# A Helical Minibinder on an Rrf2 Family Regulator

The surface covered by this binder combined a loop near the target's N-terminus, a neighbouring helix and residues toward its C-terminus. The target was an Rrf2 family transcriptional regulator from Bacillota, and the binder was an 85-residue minibinder. Every structure and outcome here came from computational prediction, not laboratory measurement.

Target sequence: MLQEYFNGKGKIYSVTIMQFTMTTDYALRIVTYLSQKGDVVTTSQLSNELQIPMNYIPKIIKNLKNKKIIYAIEGVKGGYRLAKKPKSITLLDVILATETTMSFNKCLETNGTCSKNCQDSCAIRKILESLQNDMIHQLEKVTFSDLINKEFRDNI

Starting binder: GQDRALLRIYRRAARRGFRNSYYAAKYYERAIRARSERERRRYRRRARRYARRESRPAAFFMAKLALRLGYRDLFIAFFSHYLMN

Computed backbone of the complex, before any changes:
Amino acid sequence: MLQEYFNGKGKIYSVTIMQFTMTTDYALRIVTYLSQKGDVVTTSQLSNELQIPMNYIPKIIKNLKNKKIIYAIEGVKGGYRLAKKPKSITLLDVILATETTMSFNKCLETNGTCSKNCQDSCAIRKILESLQNDMIHQLEKVTFSDLINKEFRDNI
Amino acid sequence: GQDRALLRIYRRAARRGFRNSYYAAKYYERAIRARSERERRRYRRRARRYARRESRPAAFFMAKLALRLGYRDLFIAFFSHYLMN
Repeated sequence: MLQEYFNGKGKIYSVTIMQFTMTTDYALRIVTYLSQKGDVVTTSQLSNELQIPMNYIPKIIKNLKNKKIIYAIEGVKGGYRLAKKPKSITLLDVILATETTMSFNKCLETNGTCSKNCQDSCAIRKILESLQNDMIHQLEKVTFSDLINKEFRDNI
Repeated sequence: GQDRALLRIYRRAARRGFRNSYYAAKYYERAIRARSERERRRYRRRARRYARRESRPAAFFMAKLALRLGYRDLFIAFFSHYLMN
């Protein structure tokens, strides 16, 4: 992904890349959309407006319902809406609803491909853990109200 | 301080491949230096306008970098663009 956007224009400086699953990416987009609408939204609307395949939506909804971020409304005109105000939902809330771990670096997962020598390097591990903790701390502070806040939009 | 030096590094990283990201960071820096609330709002609006013009993959990359560097307003600008478009 990152290599494709730089055809012939120069180099991007290397940075550790935070990776979300597809489920988490879709969940973030769904909660953002619901925050913007402030109303009941159907499964079809979520699929069409957000370009999310229909077969992914039930799992995402289940995860968000289990954490009480959204709830379902029954009936012919039913659908989904936020269970909390956007200002009360953090980015971390949604990420934790859909991720099993907050490890953004595979070297920190001992059951990954990282060798024992990598695990024994306390200085490198401590730096990576510190960066991960800083990112988690920042994600706790950003709400969906912040993301949709009109203060950051053009008003002419 | 240190945050302004890191912002210059961030801006240099964007300059050749992420022209919109370069200008977003430039106007964000001007907003930090602004002496009036009206001027600050104007520069923040301009920074967000440039962030909205960035491609989604580049916006995601620049959002991740801004998050790691603690540039909250830049993160919000790029990440909201990524999520809404």

At the start, binder helix 4 lay against target I17, M18 and F20, while helix 5 ran from target K141 and D146 past L147 to L28 and T32. Each mutant was compared with the parent sequence, the best design up to that point.

## The loop after helix 1 and the contacts near target F20 and D146

The predicted consequence of G to Y at position 17 was weakened binding. This loop glycine had no stable contact with the target, and the mutant could not be placed with confidence. The loop may have needed glycine's backbone freedom.

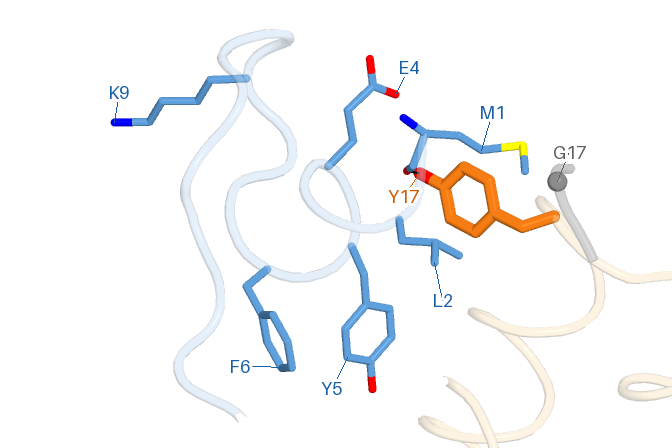
G to Y at position 17 near target E4, Y5 and F6, with the old side chain gray, the new one orange and target residues blue. Throughout, dashed lines are the polar contacts of just the one model drawn; a bond that most other predictions lack is treated as absent in the text.

With R to D at position 16, R to F at 48 and I to N at 76, engagement likely faded. R16 had made no lasting contact, R48 had grazed target F152 and R153, and I76 had rested on target D146 and F152. The mutant's placement was uncertain, and no single substitution could be blamed.

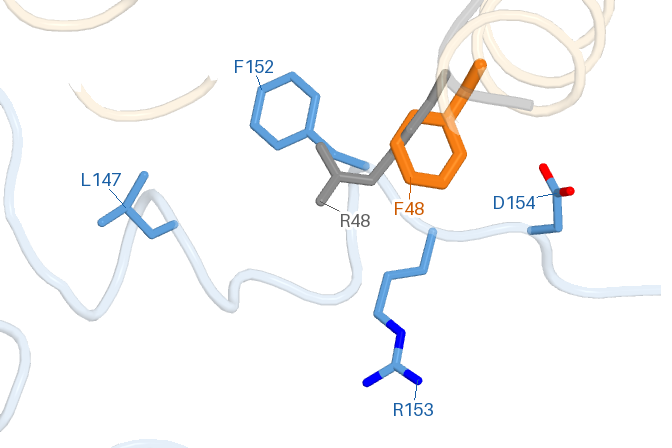
R to F at position 48, overlaid on the parent's pose, near target F152, R153 and D154.

The modelled outcome of R to A at position 49, F to L at 60 and R to Y at 72 was a loss. No reliable arrangement emerged. R49 had lacked a steady partner, but F60 had lain against target F20, and R72 had formed a salt bridge to target D146 and a hydrogen bond to the K141 backbone. Tyrosine could not supply that charge pairing, one possible cause.

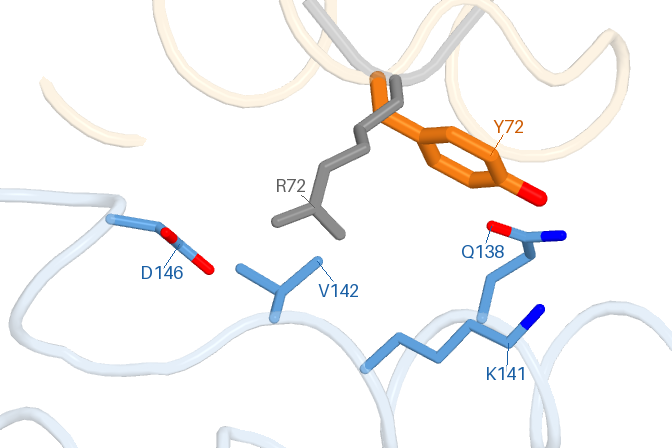
R to Y at position 72, overlaid on the parent's pose, near target K141, V142 and D146.

F to W at position 60, made alone, was predicted to weaken binding. Phenylalanine had met target F20, whereas tryptophan left the binding mode unresolved. Its larger ring may have fitted this site poorly.

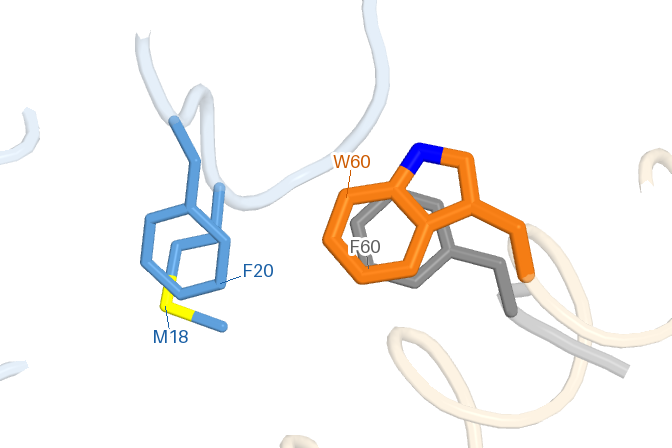
F to W at position 60 beside target M18 and F20.

## The end of helix 4 and the face of helix 5

With L to E at position 69, predicted engagement intensified greatly, and this mutant became the parent sequence. Neither residue, at the end of helix 4, held a steady contact with the target. The binder shifted, however: its Y28 hydrogen-bonded to the backbone of target I156, and its F60 and F75 settled against target M18. The benefit appeared indirect, perhaps because glutamate suited a position in this arginine-rich binder better than leucine did.

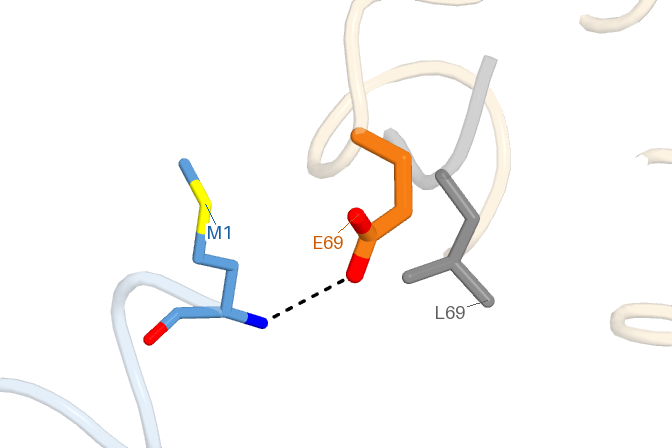
L to E at position 69 near target M1, with the old binder overlaid on the new pose.

The computed outcome of A to G at position 77 was a large loss. Alanine had brushed target F152 and I156, and glycine brushed only I156. Binder R48 gained a hydrogen bond to the target D154 backbone, while binder L83 left target R29. Glycine can loosen a helix, but these small contact changes did not explain so large an effect.

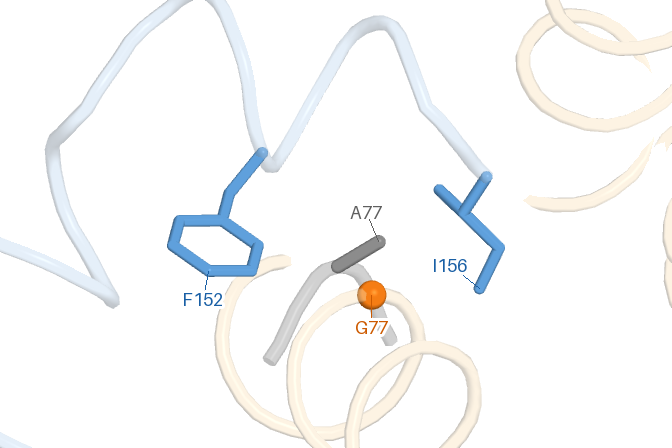
A to G at position 77 beside target F152 and I156.

The predicted consequence of Y to F at position 28, A to G at 47 and I to F at 76 was sharply weakened binding. The complex could no longer be modelled confidently. Position 28 lost the hydroxyl that had bonded to target I156, while A47 had lacked a regular partner. I76 had nestled among target V142, D146, L147 and F152, where a ring may have been too bulky, although the substitutions were not tested separately.

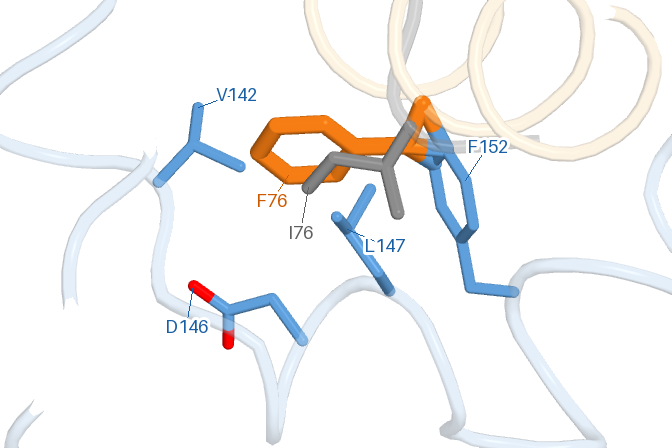
I to F at position 76 among target V142, D146, L147 and F152.

With F to M at position 79, engagement likely intensified, giving a new parent sequence. Phenylalanine had touched target M18, F20, L28, L91 and L147. Methionine kept only L147, but neighbouring binder S80 gained a hydrogen bond to target R153. A slimmer, flexible side chain may have let helix 5 seat better despite touching less itself.

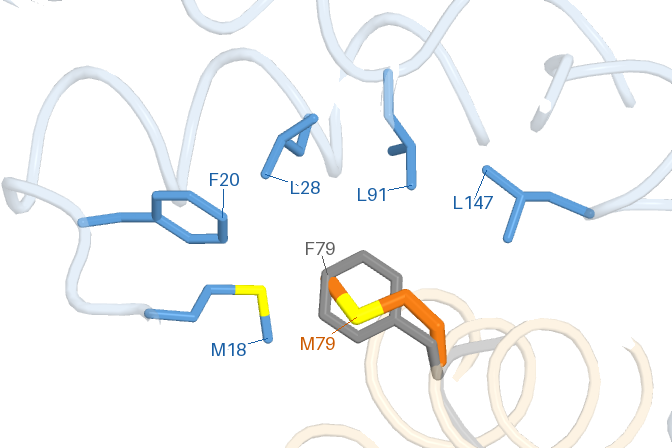
F to M at position 79 among target M18, F20, L28, L91 and L147.

## Beside target M18 and R153

The modelled outcome of K to W at position 64 was a large loss. Lysine had leaned on target M18, whereas tryptophan spread across target I17, F20, M135 and L139. The binder moved, its L6 losing target I156 and its A77 losing F152 and I156. Accommodating the ring on helix 4 seemed to cost contacts at the target's C-terminus.

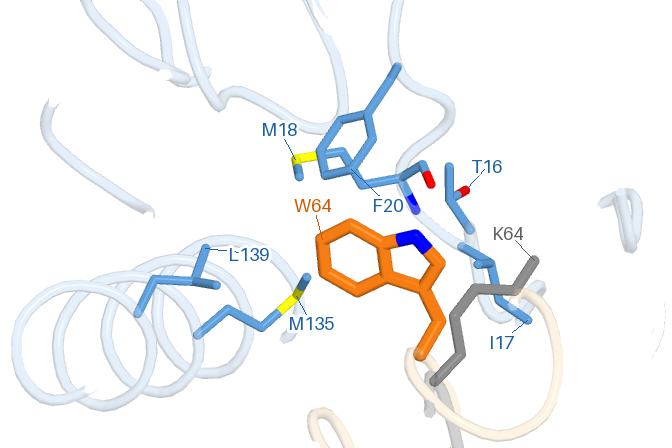
K to W at position 64 near target I17, M18, F20, M135 and L139.

H to N at position 81 was predicted to preserve binding, and the parent sequence was retained. Asparagine lay more closely against target R153 than histidine had, but binder L67 left target M135 and binder L83 left target R29. The gain and losses may have offset each other.

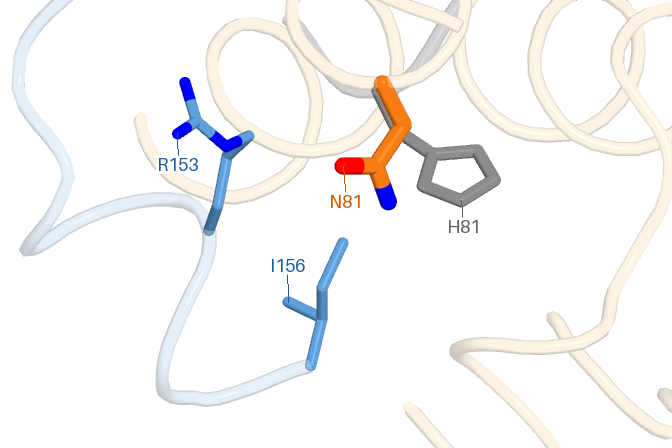
H to N at position 81 near target R153 and I156.

With R to F at position 16, K to E at 64 and A to G at 77, engagement likely intensified, and all three entered the parent sequence. Position 16 still had no stable partner. E64 kept target M18, added I17 and hydrogen-bonded to the M18 backbone, while G77 only skimmed the target residues that alanine had pressed against. Elsewhere, binder R48 bonded to target N155 and binder H81 met R153, though binder L83 left R29. E64 was a plausible contributor, but was never isolated. G77, harmful alone in an earlier parent, was either tolerated here or outweighed.

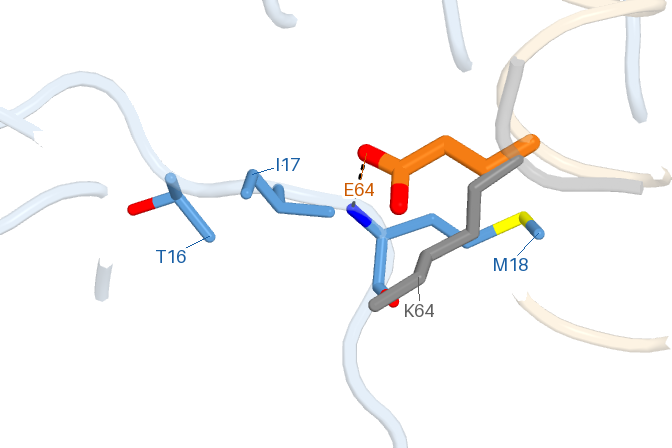
K to E at position 64 beside target T16, I17 and M18.

## The tip of helix 5 and the flanks of the interface

The computed outcome of L to M at position 83 was a loss. Leucine had fitted against target L28, T32 and L147, and methionine gave up T32. Binder M79 also lost target L147, although binder F16 reached target Y5. Leucine's branched shape probably filled this site better.

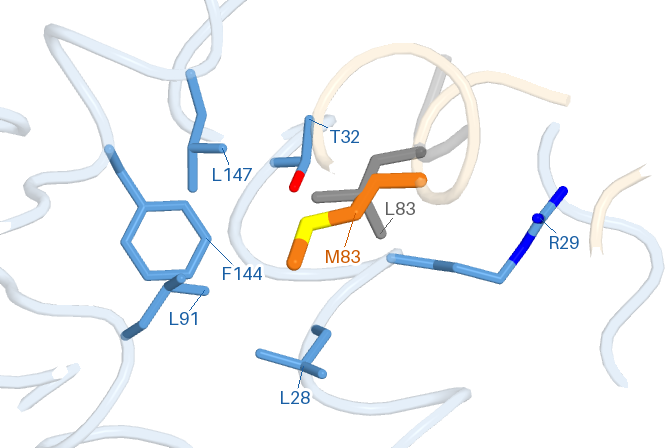
L to M at position 83 among target L28, T32 and L147.

The predicted consequence of L to I at position 6, L to Q at 83 and M to Y at 84 was weakened binding. Position 6 traded its hold on target I156 for a glancing touch of N155. Q83 hydrogen-bonded to target T32 and the R29 backbone but lost L147, and Y84 bonded to target Q36 but lost I148. Binder R48 exchanged its bond to target N155 for nearby backbone bonds, and binder M79 left L147. The new polar contacts apparently did not repay the lost nonpolar ones.

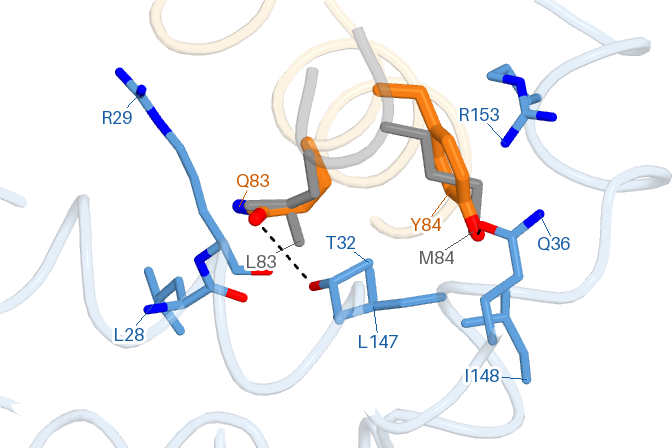
M to Y at position 84 and L to Q at 83 near target L28, R29, T32, Q36, L147 and I148.

With F to M at position 60, L to F at 74 and F to L at 78, engagement likely faded. F74 and L78 both contacted target I156, but M60 lost target F20 and scarcely reached M18. Binder Q2 replaced R48 in bonding to target N155, and binder M79 lost L147. The missing ring at 60 was a possible cause, though not an isolated one.

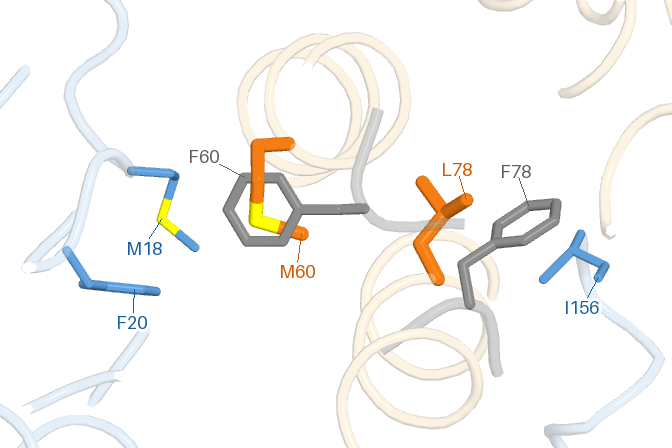
F to M at position 60 and F to L at 78 near target M18, F20 and I156.

The modelled outcome of S to D at position 80 was a large loss. Serine had hydrogen-bonded to target R153 and the L147 backbone. Aspartate formed a salt bridge with R153 but, lacking a hydroxyl, could not donate to a backbone carbonyl. Binder L83 lost target L147 and binder M84 lost I148, suggesting that the small serine had helped keep the helix close.

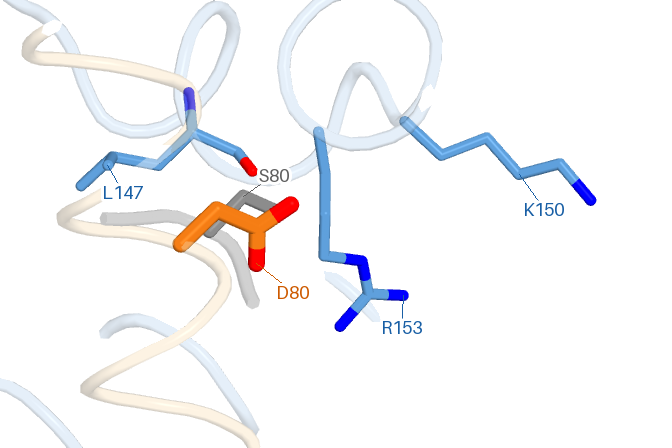
S to D at position 80 near target L147, K150 and R153.

The predicted consequence of Q to R at position 2, E to Y at 64 and M to F at 84 was weakened binding. R2 went beyond glutamine's faint contact to bond with the target N155 backbone, while binder R48 lost its bond to that residue. F84 kept methionine's partners. Y64 still touched target M18 but lost I17 and the backbone hydrogen bond, which may have contributed.

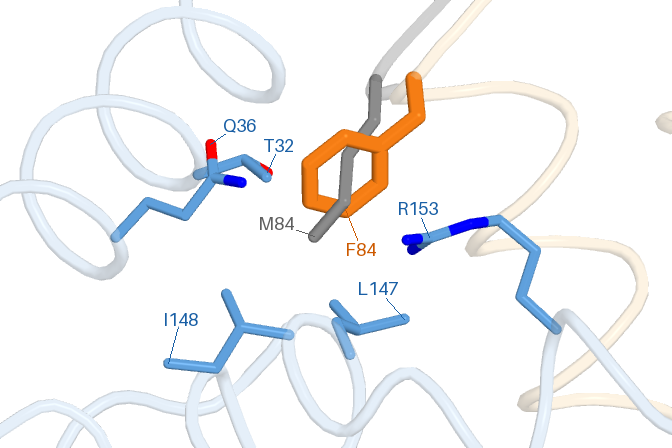
M to F at position 84 near target T32, Q36, I148 and R153.

## The interface as a whole

The best design carried F16, E64, E69, G77 and M79. Its interface was modelled confidently, and it was predicted to bind far better than the starting binder.

Final binder: GQDRALLRIYRRAARFGFRNSYYAAKYYERAIRARSERERRRYRRRARRYARRESRPAAFFMAELALREGYRDLFIGFMSHYLMN

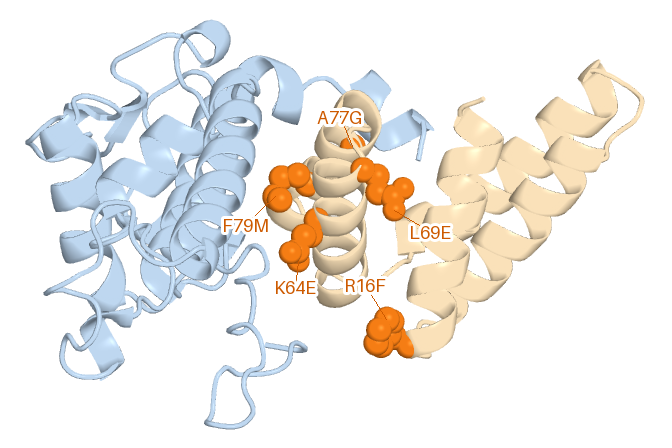
The final complex, with the target pale blue, the binder pale orange and side chains that differ from the start as orange spheres.

The predictions favored a nonpolar face on binder helix 5: F75 against target M18, L91, L139 and V142, with I76, a flexible M79 and a branched L83 around target L147, and M84 against I148. A small hydrogen-bond donor, S80, suited the target's L147 backbone and R153. On helix 4, the favored design placed F60 on target M18 and F20, E64 at the M18 backbone, and glutamate rather than leucine at 69. Its polar anchors included binder R72 to target D146, R56 and Y82 to target D25, and Y10 and Y28 to the target I156 backbone.

The predictions disfavored tryptophan at 60 or 64, aspartate at 80, methionine at 83, tyrosine in place of the loop glycine at 17, and glycine introduced alone at 77. Added bulk or a new polar bond generally did not help when it displaced existing nonpolar contacts.